Designing a minibinder against glycolate utilization protein

Target sequence: MITARTAQHVLAVAADRAATVGVPVNIAVLDAGAHLKAFIRMDGAVLGSIDVAMRKARTAVLFETTSEAVWDYCKPGAPAHALELTNGGLAPFAGGIPLKGPNGETLGAVGISGGTVSQDLEIAQAAVEAFDP

Starting binder: GSAEDFDMDDPLGRRIYRAMKNMPPSEILAMAKAADADGEMSPAFLEFLVRYFEDHADEFTDEEARVMRRILARRQAQ

The predicted pose of the binder on its target:
């Protein structure tokens, strides 16, 4: 189980990277049950990205992969067409990454939203690198 | 499994298929309605919906079942 202390460390690393990138973001950490563990809205982050950050992390926990990878199944012509309408709304685009344990198990996820999808992804990757199960 | 509408060699495909099989009719119907509104539904998705409806018929409300039958009839005719 991800501890609050570990989740706060992941948030801090993400916020530091966001500052370096030059974009304020919303940062969510969810546990393995997709429950919110920690959240920070950086000063100046877009309010409309609050739920998106949470949904990117939730998408990553629910499907045990990056939020971006899920789009290949949701898109028109795919076998799970419109899947993003389920589960209260998924966010199948970059910025959500699972937090993996030593045996590859999904212990939670981080979700970043507020910049471009490329910026959100860079910040999420930095946060994941800080995670030490 | 035998579900040919998903890549069962891909772990993501397996997880999505398994999740959808266990979703309530209201969620699957939302997907079906959206795909129907887009025009044509992929063959893989249509096949999933046919099997899902067969397997979960008792879980649909009368209204949900009526809507699903109309969508399936329209898309199977195409």

Every structure and binding outcome here is a computed prediction, not a measurement.

The first mutant makes two swaps in the binder, R15M and E27Q, and computed binding goes down. M15 still lies against target F63 and E64, and Q27 keeps the hydrogen bond to target N87's backbone. Removing the charges may matter, and binder D10 loses its hydrogen bond to target Y73, but the cause is unclear. The starting design remains the parent, the best design so far, on which each mutant is built and against which it is judged.

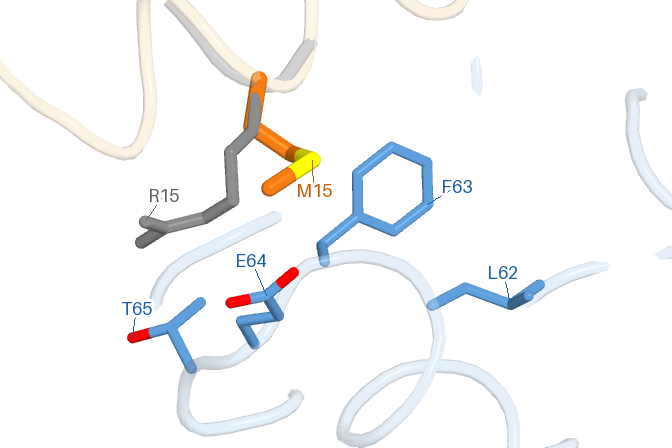
R15M beside target F63 and E64, with the old side chain gray, the new one orange and the target's residues blue. These views use one predicted model apiece and draw its polar contacts as dashes; the text follows the consensus of the predictions, so the two can differ.

With D10N and E40V, computed binding goes up. N10 gives up the hydrogen bond to target Y73, while V40 reaches target P76, where the glutamate had no lasting contact. A small hydrocarbon side chain plausibly suits the proline ring better than a charged one. This mutant becomes the parent.

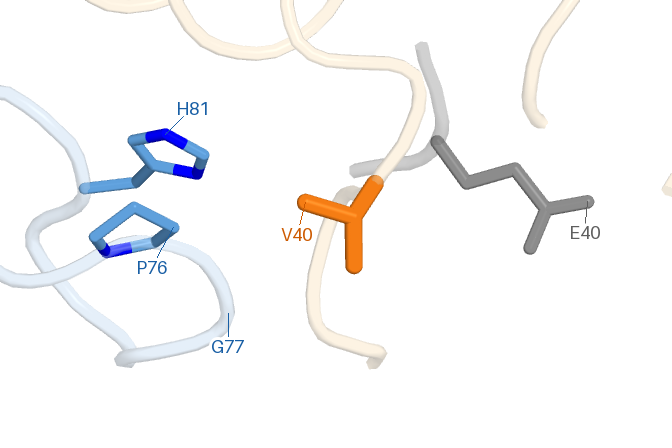
E40V near target P76, G77 and H81.

The mutant A3V, G13I, I16W, V40H is strongly disfavored by the calculation. In the binder's first helix, W16 reaches target T65 and V70 but leaves L83, and I13 trades glycine's backbone hydrogen bond to target Y73 for side-chain contact. Binder L12 comes away from target T65, A69 and Y73, so the added bulk may displace it. The parent is kept.

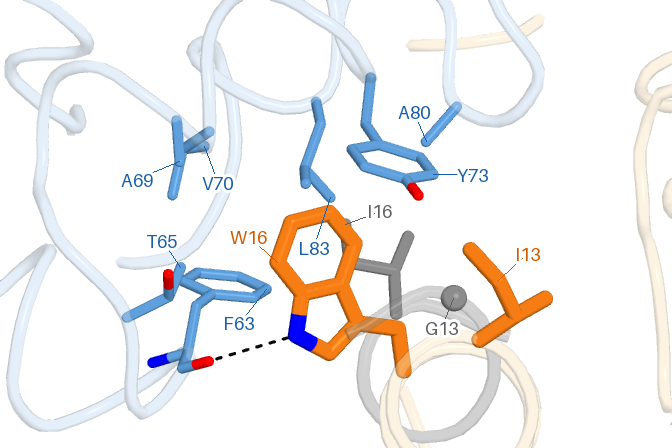
I16W and G13I among target F63, T65, V70, Y73 and L83.

M31W with A35S sends computed binding sharply down, and no reliable complex is predicted. In the parent's second helix, M31 nestles among target A80, A82, L83 and T86, and A35 meets target H81. A rigid indole may not fit where flexible methionine does, though the serine could also contribute.

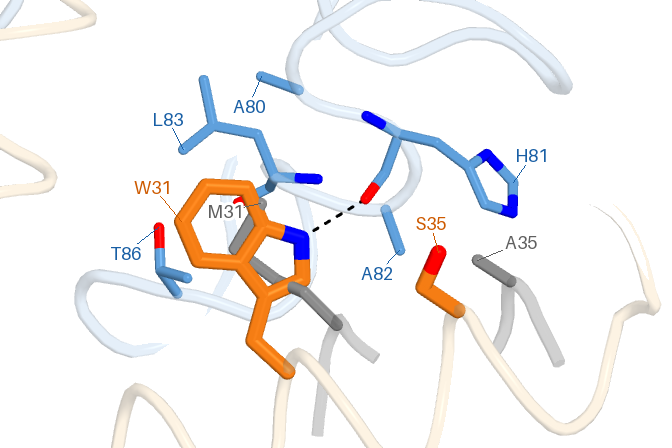
M31W and A35S beside target A80, H81, A82, L83 and T86.

For A3N, F6L, D7N and R15W, computed binding falls steeply. L6 no longer reaches target P79, and N3 and N7 make no lasting contact. W15 hydrogen-bonds to target L62's backbone but cannot form the parent's salt bridge with target E64. Losing the ring at 6 or the charge at 15 could be responsible.

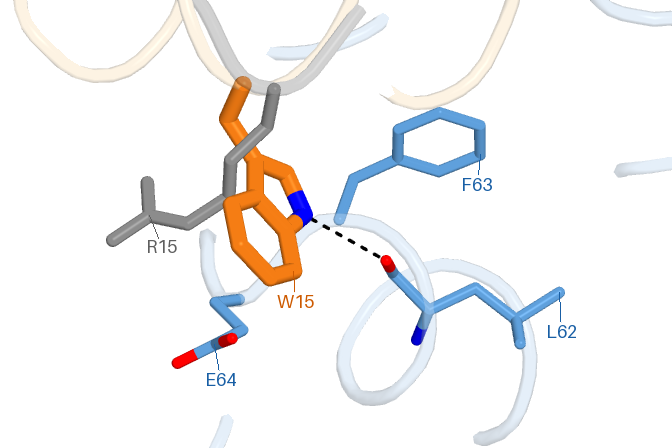
R15W next to target L62, F63 and E64.

Combining F6L, L12V, R15Y and F45W is heavily disfavored by the calculation, leaving no trustworthy binding mode. The swaps alter both binder phenylalanines that touch target P79, shorten the leucine lying on target T65, A69 and Y73, and remove the salt bridge. The blame cannot be divided among them.

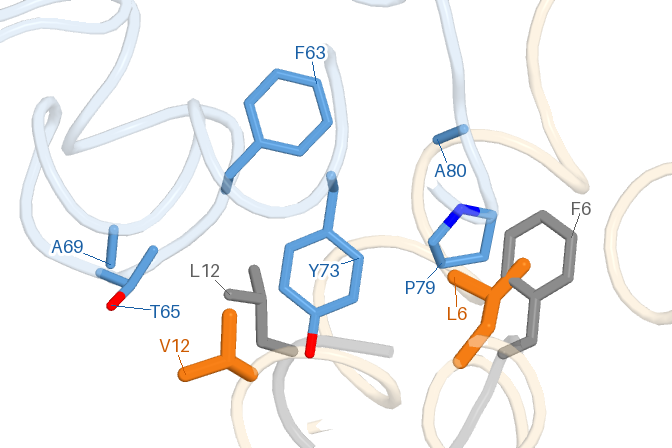
L12V and F6L with target T65, A69, Y73 and P79.

F6V, I16K, M31Y and V40N together bring a large drop in computed binding, again without a dependable complex. Binder I16 ordinarily sits among target F63, Y73 and L83, a nonpolar setting where a lysine's charge is probably costly. The other swaps also disturb nonpolar contacts, including those of binder M31.

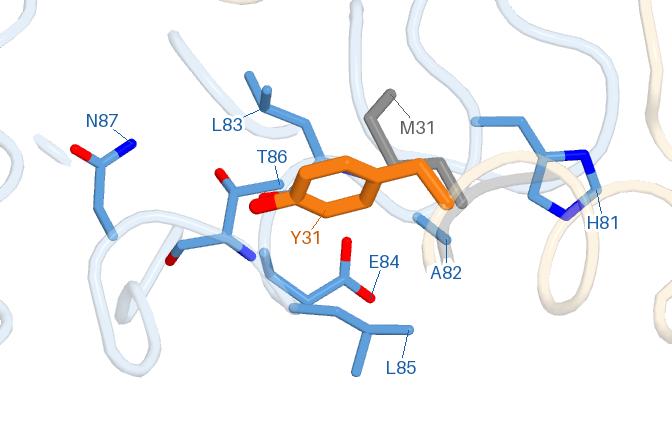
M31Y laid onto the parent's pose, near target A82, L83 and T86.

With E4H and A19L, computed binding goes far down. H4 loses a marginal contact with target P79, while L19 rests on target F63, which alanine only grazed. That looks like a gain, so the contacts do not explain the result.

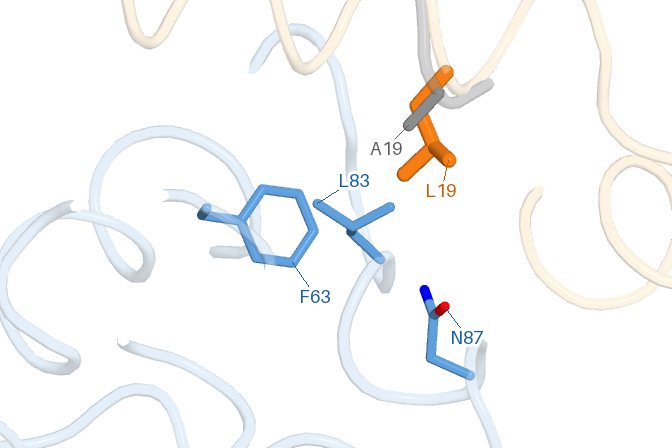
A19L beside target F63, L83 and N87.

The pair G13I and A30Y is strongly disfavored by the calculation. I13 touches target Y73 and P79, but the backbone hydrogen bond to Y73 disappears, as does the one from binder S42 to target A78. Y30 hardly reaches target L85, like the alanine before it. Both mutants with I13 fare badly, suggesting limited room there.

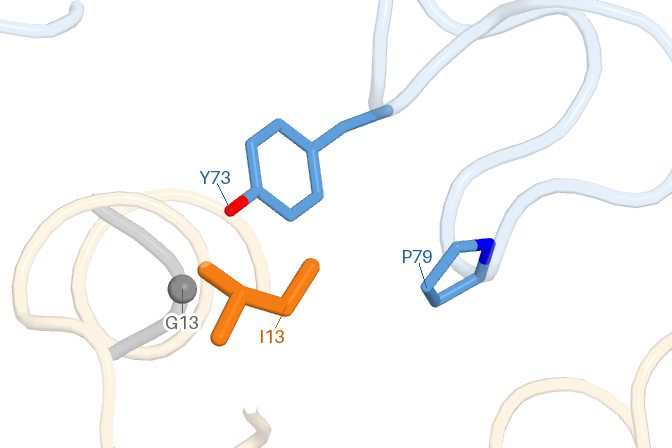
G13I against target Y73 and P79.

R15H, M20E, E27Q and F45A lower computed binding greatly, and the complex cannot be placed with confidence. E20 puts a charge where methionine touched target A80, A45 removes the ring that met target P79 and H81, and H15 is a poor salt-bridge partner. Any of these could hurt.

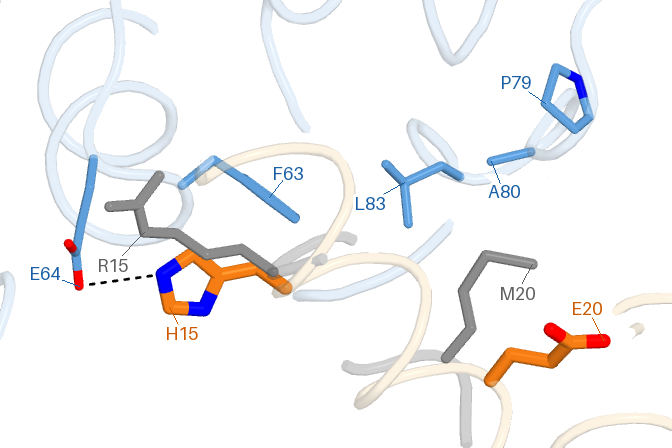
R15H and M20E with target F63, E64 and A80.

Computed binding goes down for A3D, F6D, L12V and I16V. Neither new aspartate holds onto the target. V12 keeps target T65 and Y73 but misses A69, while V16 retains all of isoleucine's partners. Shorter nonpolar side chains apparently preserve much of this patch, though perhaps less snugly.

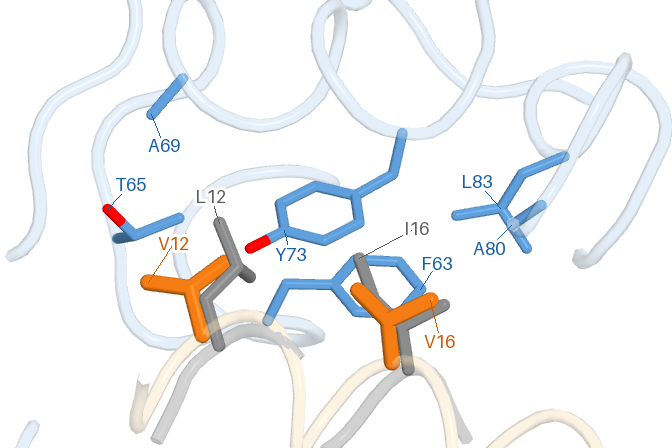
I16V and L12V among target F63, T65, A69, Y73 and L83.

With R15K and D38L, the fall in computed binding is large. K15 stays near target E64 but loses the salt bridge and the contact with target F63. L38 touches target P76 and H81, yet cannot hydrogen-bond to the histidine as aspartate did. The extra nonpolar contact seems a poor exchange for these polar interactions.

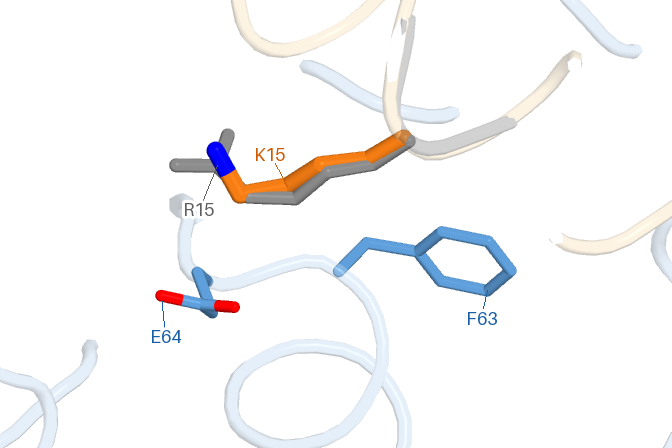
R15K beside target F63 and E64.

The calculation strongly disfavors F6M with D38R. M6 still meets target P79, whereas R38 reaches target P76 but loses the hydrogen bond to H81. Binder F45 also leaves that histidine, and binder R15 loses its salt bridge. The short aspartate may help organize the contacts around H81.

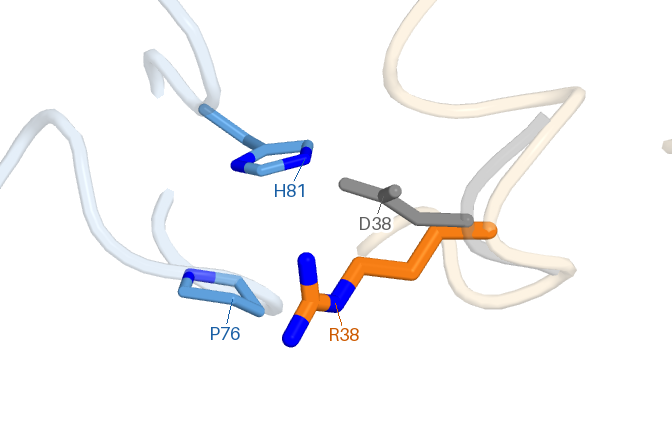
D38R near target P76 and H81.

A3P, G13S, A19N and M23L together raise computed binding. P3 settles on target D72 and Y73, and binder S2 gains a hydrogen bond to target K75, perhaps because proline stiffens the N-terminal loop. S13 replaces the backbone hydrogen bond to Y73 with a side-chain contact. N19 touches target F63 and hydrogen-bonds to N87, which leucine could not do, and L23 keeps methionine's contact with target T86. No single swap can claim the gain, and all four enter the new parent.

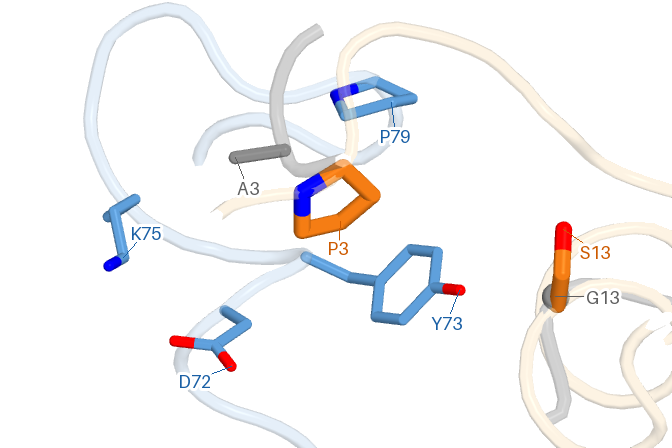
A3P and G13S with target D72, Y73, K75 and P79.

For E4V, R15K, V40Q and A44V, computed binding declines. Q40 forms a backbone hydrogen bond with target G77, and V44 rests on target P79. However, K15 again lacks the salt bridge, and binder S2 and P3 let go of the target, losses that may outweigh the gains. The parent stays.

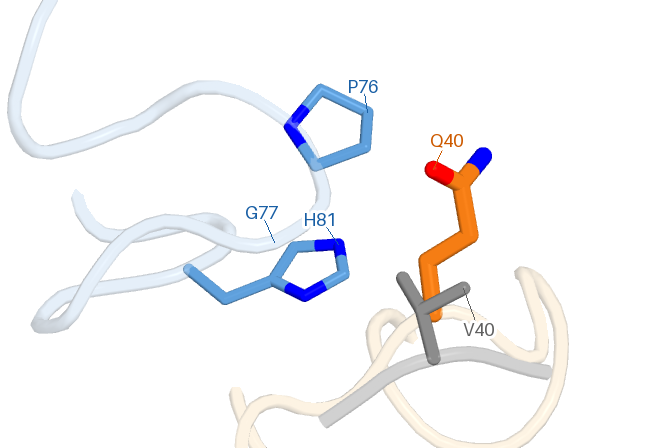
V40Q beside target P76, G77 and H81.

L12I with F45W drives computed binding far down. I12 misses target A69, as valine did, suggesting that branching close to the backbone limits its reach. W45 keeps target P79 but loses H81, while binder V40 leaves target P76 and binder S42 loses its hydrogen bond. The larger ring may unsettle this neighboring loop.

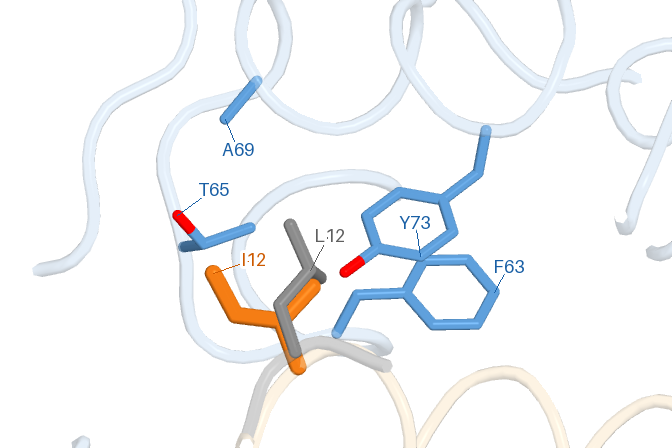
L12I against target T65, A69 and Y73.

N10D and D58A leave computed binding about level. D10 restores the hydrogen bond to target Y73, and position 58 stays off the interface. That bond appears to matter little, which hints that V40 supplied the earlier gain. Neither swap is kept.

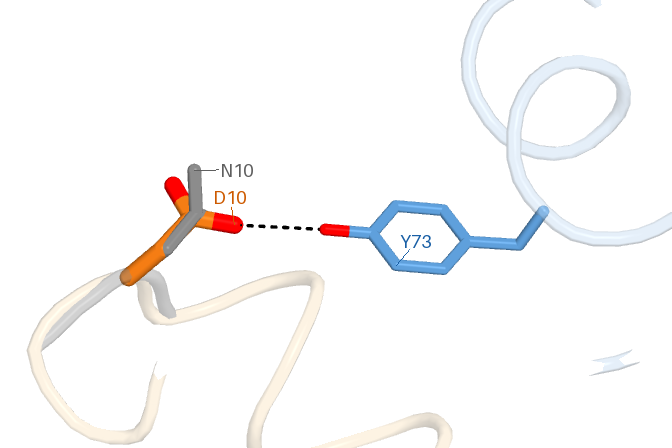
N10D next to target Y73.

With S42A and R75F, computed binding is essentially unchanged. A42 replaces the hydrogen bond to target A78's backbone with a nonpolar contact, and binder position 75 makes no lasting contact either way. This hydrogen bond also seems dispensable, so its loss alone is unlikely to explain earlier declines. The parent is retained.

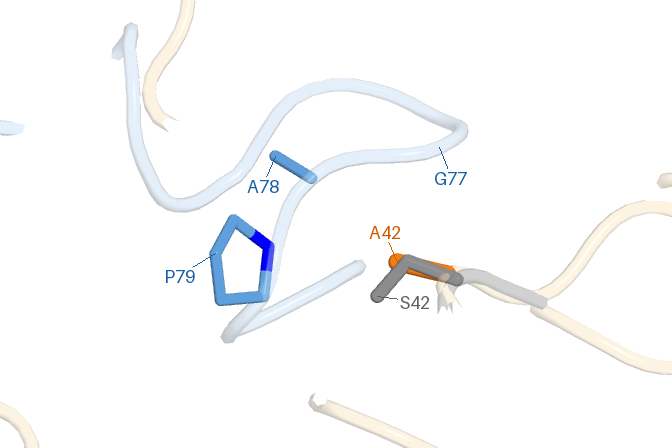
S42A beside target G77, A78 and P79.

The mutant E4R, I16M, A35G, D38N is strongly disfavored by the calculation. M16 adds target V70 to isoleucine's partners, but binder L12 loses target A69 and binder N19 loses its bond to N87. N38 still hydrogen-bonds to target H81, although both it and G35 lie less closely against the ring. Glycine may also weaken the second helix.

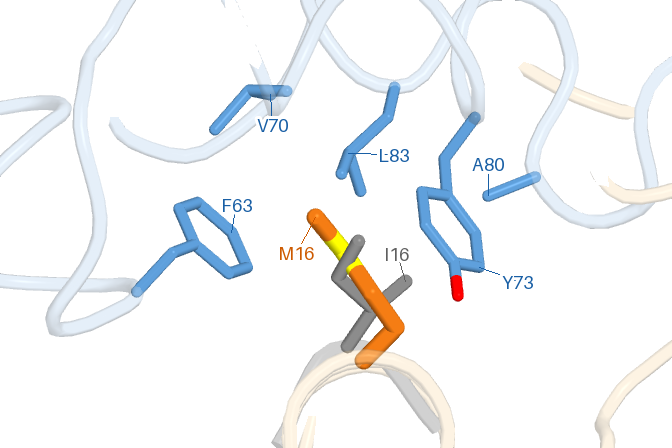
I16M among target F63, V70, Y73 and L83.

The best design overall is the parent carrying A3P, D10N, G13S, A19N, M23L and E40V. Its computed binding is far above that of the start, and its interface is predicted with confidence.

Final binder: GSPEDFDMDNPLSRRIYRNMKNLPPSEILAMAKAADADGVMSPAFLEFLVRYFEDHADEFTDEEARVMRRILARRQAQ

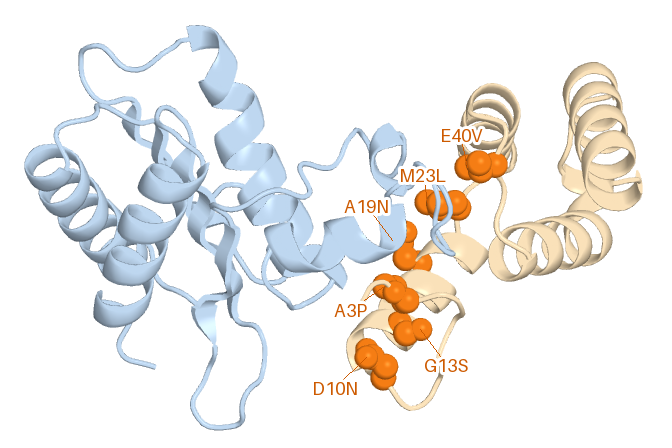
The final complex, with the target pale blue, the binder pale orange and the side chains that differ from the start as orange spheres.

Since every mutant combines swaps, the preferences at single positions are inferences. The predictions favor a closely fitted first helix, with L12 and I16 covering the target patch of F63, T65, A69, Y73 and L83, a small residue at 13, R15 pairing with target E64, and N19 reaching target N87. Along the target stretch from P76 to T86, they favor nonpolar F6, M20, L23, M31, V40 and F45, with A35 and D38 against target H81. Proline at 3 appears to help the N-terminus engage target D72, Y73 and K75, while binder positions 10 and 42 look tolerant.

The calculation disfavors mutants that add bulk at binder positions 13, 16, 31 or 45, put charge at 16 or 20, or replace L12, R15 or D38. Side chains that fit their site and preserve their neighbors' contacts fare better in these predictions than ones that simply touch more of the target.